Engineer: The target is a bacterial protein containing a sucrose phosphatase-like domain. Its site spans helices, strands and loops.

The target sequence is MKARLVCTDFDGTLAGENPEEPLAPEFFRWLSQSRKKAEIAWVIATGRSWESLREALVFHQAPTMPDWIITVEREIHQIKEGEAQSLEAWNKCCTETHQALFGRHGALLERIEREIGSTDEVTVIPDAGAIGLVAGSQKSIDRTHALVSEIIREHPEISTVRNGPYFRFAHVDYHKGSCLAEIQKLLDLAPSSTFIAGDNLNDLPMLQRKFGHYLACPSNSVPEVLTQVRNEGGYLAQQEAGAGIAEALFHWFPLSA

The starting minibinder is MKKYTLEEQTEIIRRYANAFINVLKKAGASNLLSPLPLFPPGFDKELFKKVRREVYEEWKASQ

Here is the predicted structure of the unmutated complex.
Amino acid sequence: MKARLVCTDFDGTLAGENPEEPLAPEFFRWLSQSRKKAEIAWVIATGRSWESLREALVFHQAPTMPDWIITVEREIHQIKEGEAQSLEAWNKCCTETHQALFGRHGALLERIEREIGSTDEVTVIPDAGAIGLVAGSQKSIDRTHALVSEIIREHPEISTVRNGPYFRFAHVDYHKGSCLAEIQKLLDLAPSSTFIAGDNLNDLPMLQRKFGHYLACPSNSVPEVLTQVRNEGGYLAQQEAGAGIAEALFHWFPLSA
Amino acid sequence: MKKYTLEEQTEIIRRYANAFINVLKKAGASNLLSPLPLFPPGFDKELFKKVRREVYEEWKASQ
């Protein structure tokens, strides 16, 4: 058994398009059976808050809780007895870093809101101490994201985090990958024992061999994820969502050896 | 901080929800059944849930 840490996104990765279907039954079967033979930490890395993820896990009737969560793509909590416990040192630094980042760049964010957010196709909302931008079409969000990327080009400490028609701002050092690395450090676990799965643009930072040697994506993944997982030597599943993740897990870590 | 009337909130929520459907198709519609990870500060939470559900039902009826 080489897997000691399994990190998955939730929406589009474990949770599929049909909310009436059971949540990733083969993933949970693999996890349950594998845990009879070894300790395996399960991490969910999501753009959701803990409150939102908890509601989603209840809604989908998940058979078990993750051991750790990465929330809002940058905060870490350990789940103990169904309760989230903040990793206070990391989360405090994360909060302070983002407050300072957005304070230094207040005028830049106001400029983005003024120049871009006034169009009929773009909506600006408050998000995570800054703003988020949503656009009504693929063409519009692609154009908007490219324009914003040009505006922030000279500020390498600012990153964008994108999911479908929406993106928000973050500090370049805080993403699903760096959070996973912190969890690996705490657990004394290596990339050589880490499985990582994701399906969308906000998963790209963690879908790297330096964070896990077993990388996977389901068939519903966006083209950028398919390309990166392929280039990193990962597994491109034929099945969608949680069935695809289970396909990858059974490929590398079959239950009978 | 800008305050939004309930009508303004409704319009913003509908734009957001329809954007998810337009870009992510069926997966975007399914996302509307779950709480959004990013709830705009100052928006009415029950309105946010209600309007997202309405957009989902409109999409479902159109399929």

Analyst: All structures and binding outcomes here are computed rather than measured. The binder's first helix lies against target Ile125 and Pro165, its second meets Glu17 and Pro19, and the following loop runs past target Arg48, Tyr166 and Pro126.

Engineer: How would Pro37Asp in that binder loop change the interaction?

Analyst: It is predicted to weaken it. Pro37 only grazes target Gly47, Arg48 and Ser52, and the mutant has no reliable pose. Proline may help shape the loop.

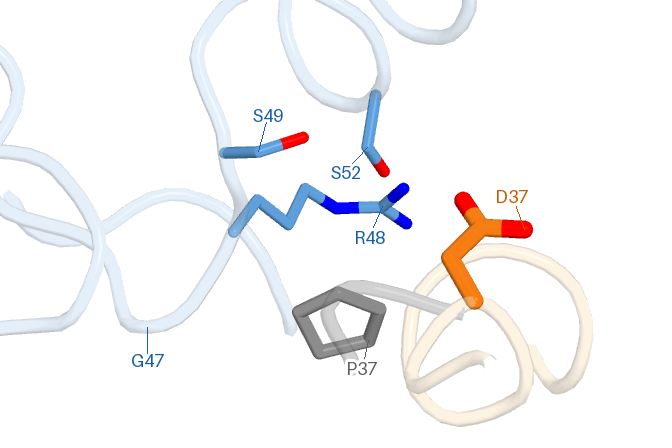
Pro37Asp overlaid on the earlier pose near target Arg48 and Ser52, with the old side chain gray, the new orange and target residues blue. In every panel, a dashed line is a polar contact in that particular model; the description keeps to bonds found in a majority of the models.

Engineer: Is Tyr16Ile a gain-of-affinity substitution?

Analyst: Yes, predicted affinity improves greatly, making this the current lead. This first-helix position keeps target Ile125 and adds Val134, suggesting that a branched aliphatic side chain fits these hydrophobic strand residues better. Binder Leu38 also reaches target Ile125, and binder Lys45 gains a salt bridge with target Glu55.

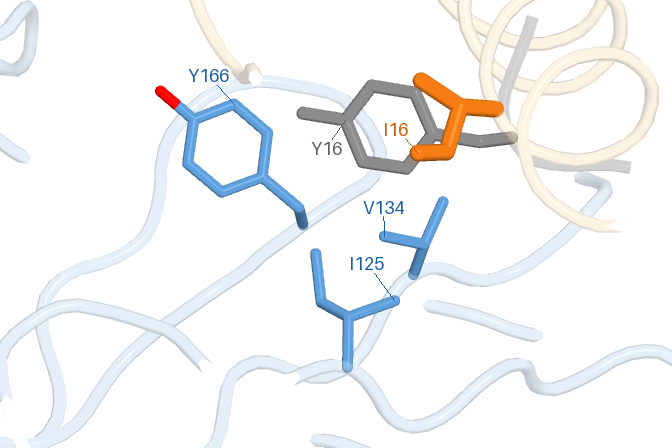
Tyr16Ile beside target Ile125, Val134 and Tyr166.

Engineer: Predict the consequence of Ile16Ala for target engagement.

Analyst: Probably weaker engagement. Alanine keeps target Val134 but loses Ile125, and the pose shifts. A methyl group seems too small here, so Ile16 stays.

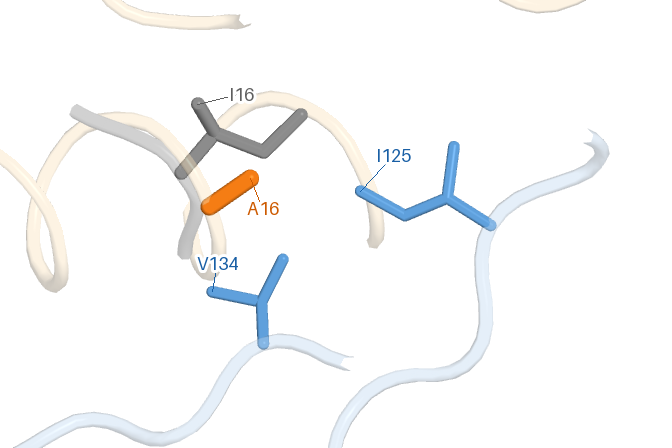
Ile16Ala beside target Ile125 and Val134.

Engineer: How would Tyr4Leu, near the binder's N-terminus, change the interaction?

Analyst: No real change is expected. Tyrosine rests on target Pro126, whereas leucine finds no steady partner, so that contact looks dispensable. The current lead stands.

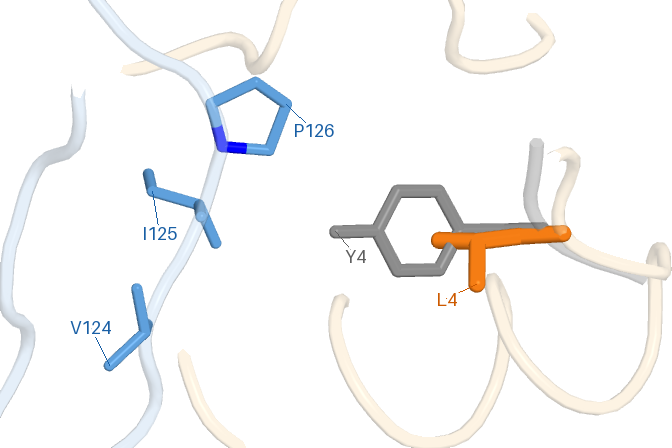
Tyr4Leu near target Ile125 and Pro126.

Engineer: Does Val23Arg, in the first helix, gain affinity?

Analyst: No, it reduces predicted affinity. Valine nestles among target Ser137, Gln138, Gly164 and Pro165, while arginine keeps only Pro165. A long, charged side chain probably fits this niche poorly.

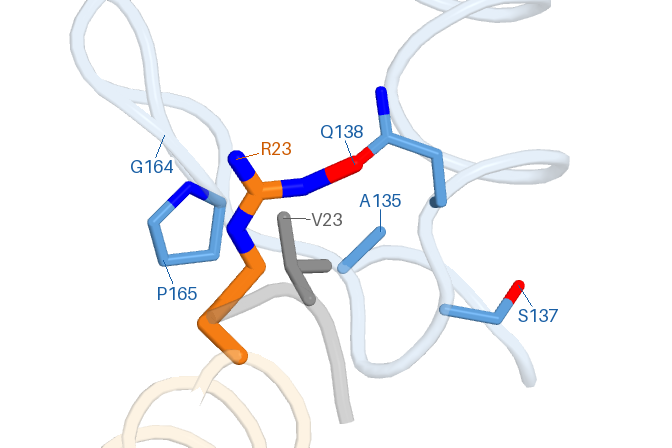
Val23Arg beside target Ser137, Gln138, Gly164 and Pro165.

Engineer: Predict engagement with Ile12Tyr, Val23Glu and Leu36Arg together.

Analyst: Probably far weaker, with no dependable pose. In the current lead, Ile12 touches target Thr123, Val23 fills its niche, and Leu36's backbone hydrogen-bonds to target Ser52. Added bulk or charge could disturb any of these, so the blame can't be assigned.

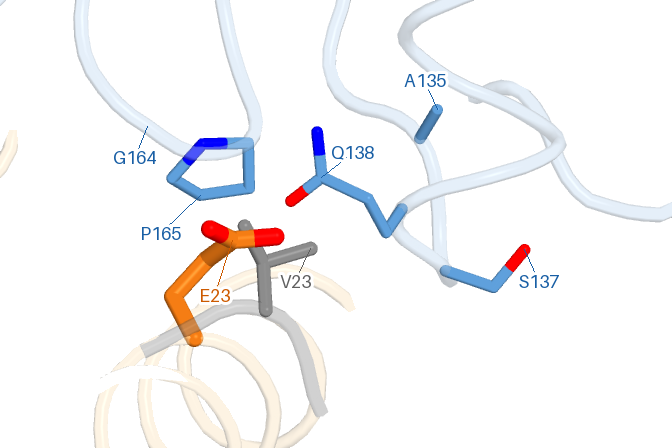
Val23Glu overlaid on the earlier pose near target Gln138 and Pro165.

Engineer: How would Pro35Leu, just after the second helix, change the interaction?

Analyst: It would weaken the modelled interaction. Proline lies against target Glu55, Ala56 and Phe59, with a backbone hydrogen bond to Arg48. Leucine merely brushes Arg48, perhaps because it is too bulky to settle there.

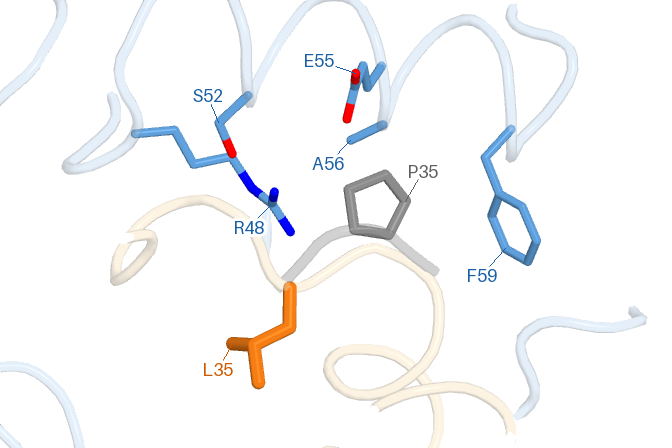
Pro35Leu near target Arg48, Glu55, Ala56 and Phe59.

Engineer: Is Pro35Gly a gain-of-affinity substitution?

Analyst: Yes, computed affinity improves, and this mutant becomes the current lead. Glycine gives up proline's packing but keeps the backbone bond to target Arg48. Binder Leu33 now reaches target Phe59, and binder Asn31 hydrogen-bonds to target Asp11. A small, flexible residue may let its neighbors seat better.

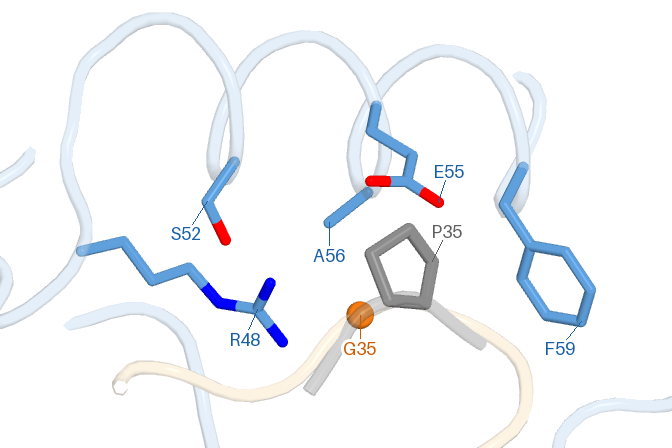
Pro35Gly near target Arg48, Glu55, Ala56 and Phe59.

Engineer: Predict the consequence of Ser34His, at the second helix's end.

Analyst: Probably no change in engagement. Serine touches target Phe59. Histidine adds hydrogen bonds to target Arg48 and contacts with Ala56 and His60, without evident benefit.

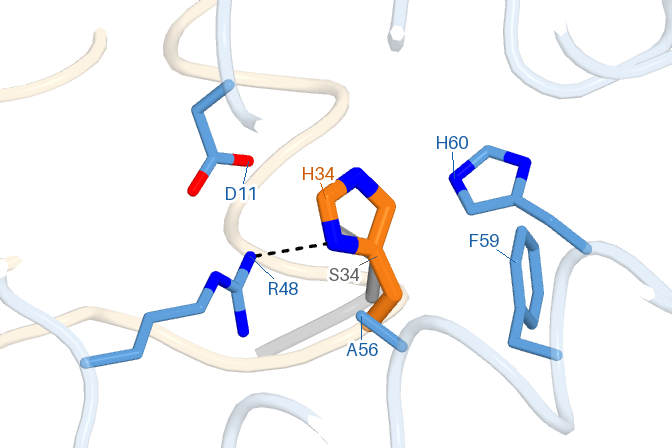
Ser34His beside target Arg48, Phe59 and His60.

Engineer: How would Ser34Thr change the interaction?

Analyst: By prediction, it likely wouldn't. Threonine keeps target Phe59, touches His60 and hydrogen-bonds to Arg48 and Ala56. Binder Asn31 loses its bond to target Asp11, possibly offsetting those gains.

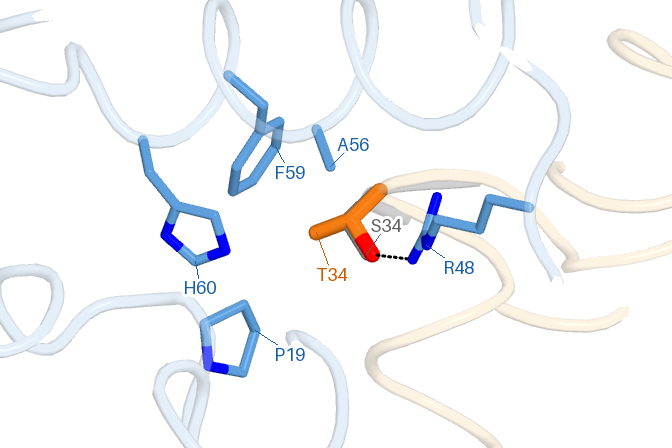
Ser34Thr beside target Arg48, Ala56, Phe59 and His60.

Engineer: Do Ala27His, Leu33Ala and Ser34Gln, all in the second helix, gain affinity together?

Analyst: No, predicted affinity is about the same. His27 adds target Gly16 to the existing Glu17 contact, and Gln34 hydrogen-bonds to target Asp11 and His60. Ala33 keeps target Pro19 but loses Phe59. These effects may cancel.

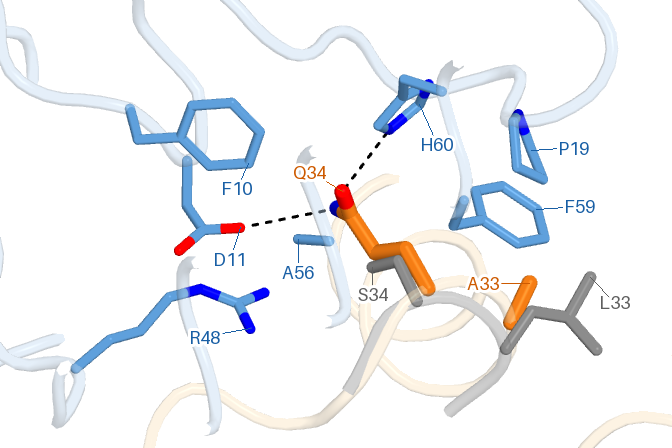
Ser34Gln and Leu33Ala near target Asp11, Pro19, Phe59 and His60.

Engineer: Predict engagement with Val23Ser, Gly35Asp and Leu38Trp.

Analyst: Probably much weaker. Ser23 retains only target Pro165, and Trp38 keeps target Tyr166 but loses Ile125. Asp35 adds a hydrogen bond to target Ser52 but brings negative charge near Glu55. Lost packing and repulsion are both plausible causes, though neither is isolated.

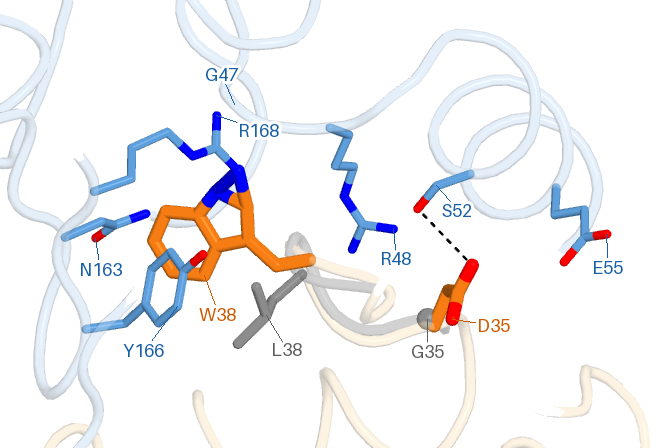
Leu38Trp and Gly35Asp near target Ser52, Glu55 and Tyr166.

Engineer: How would Ser34Tyr change the interaction?

Analyst: Little change is predicted, so Ser34 stays. The ring spreads beyond target Phe59 onto Arg48, Ala56 and His60, while binder Asn31 loses its bond to target Asp11. Position 34 appears tolerant of size.

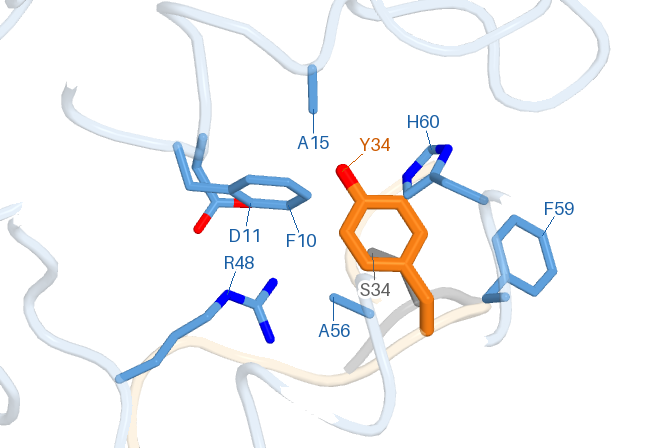
Ser34Tyr beside target Arg48, Ala56, Phe59 and His60.

Engineer: Do Arg15Ile, Asn31Met and Pro41Asp together gain affinity?

Analyst: Yes, modelled affinity improves, and all three enter the current lead. In the first helix, Ile15 only skims the target, as arginine did. In the second, Met31 replaces a hydrogen bond to target Asp11 with packing. In the loop, Asp41 keeps proline's contacts with target Pro126 and Asp127 and adds hydrogen bonds to the backbone of Pro126, Ala128 and Gly129. Those may outweigh repulsion from Asp127, but no single substitution can take the credit.

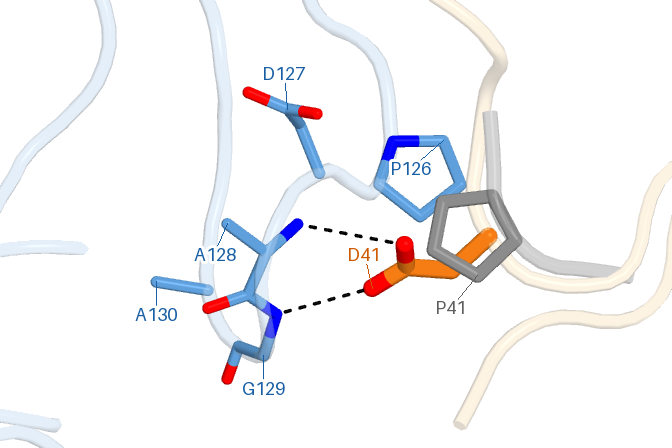
Pro41Asp beside target Pro126, Asp127, Ala128 and Gly129.

Engineer: Predict the consequence of Ala19Tyr, Leu38Arg and Pro40Leu.

Analyst: Probably far weaker engagement. In the first helix, Tyr19 trades target Pro165 for contacts around Val134. Arg38 forms a salt bridge with target Asp127, but loses Ile125 and approaches positively charged Arg168. Leu40 loses target Pro126, as does binder Asp41's backbone bond. Any of the three could be responsible.

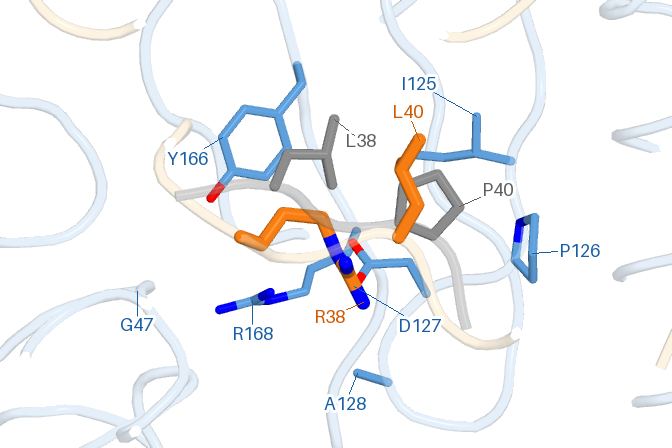
Leu38Arg and Pro40Leu near target Ile125, Pro126, Asp127 and Arg168.

Engineer: Which design comes out best overall?

Analyst: The one carrying Arg15Ile, Tyr16Ile, Asn31Met, Pro35Gly and Pro41Asp. It has a confidently modelled interface and is predicted to bind far better than the start.

Its sequence is MKKYTLEEQTEIIRIIANAFINVLKKAGASMLLSGLPLFPDGFDKELFKKVRREVYEEWKASQ

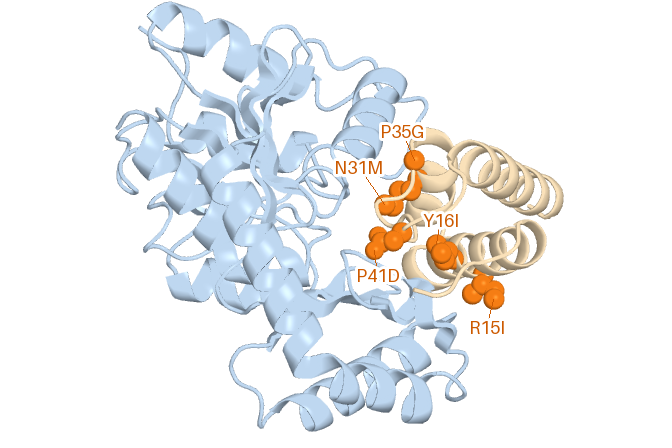
The final complex, with the target pale blue, the binder pale orange and side chains that differ from the start as orange spheres.

Engineer: What does this target want from a binder?

Analyst: The predictions favor closely fitted nonpolar side chains: binder Ile16, Leu38 and Pro40 on target Ile125, and binder Ala19, Phe20 and Val23 around target Pro165. In the binder's loop, they favor Pro37 and Gly35, whose backbone bonds to target Arg48. Binder Asp41 bonds to the target's backbone, but is supported only alongside Ile15 and Met31. Binder position 34 accepts varied side chains without gaining from extra contacts.

They disfavor alanine or tyrosine at binder position 16, arginine at 23, leucine at 35 and aspartate at 37. Less certainly, since the evidence comes from combined substitutions, they argue against enlarging binder residues 19 and 38 or placing like charges beside target Glu55 and Arg168.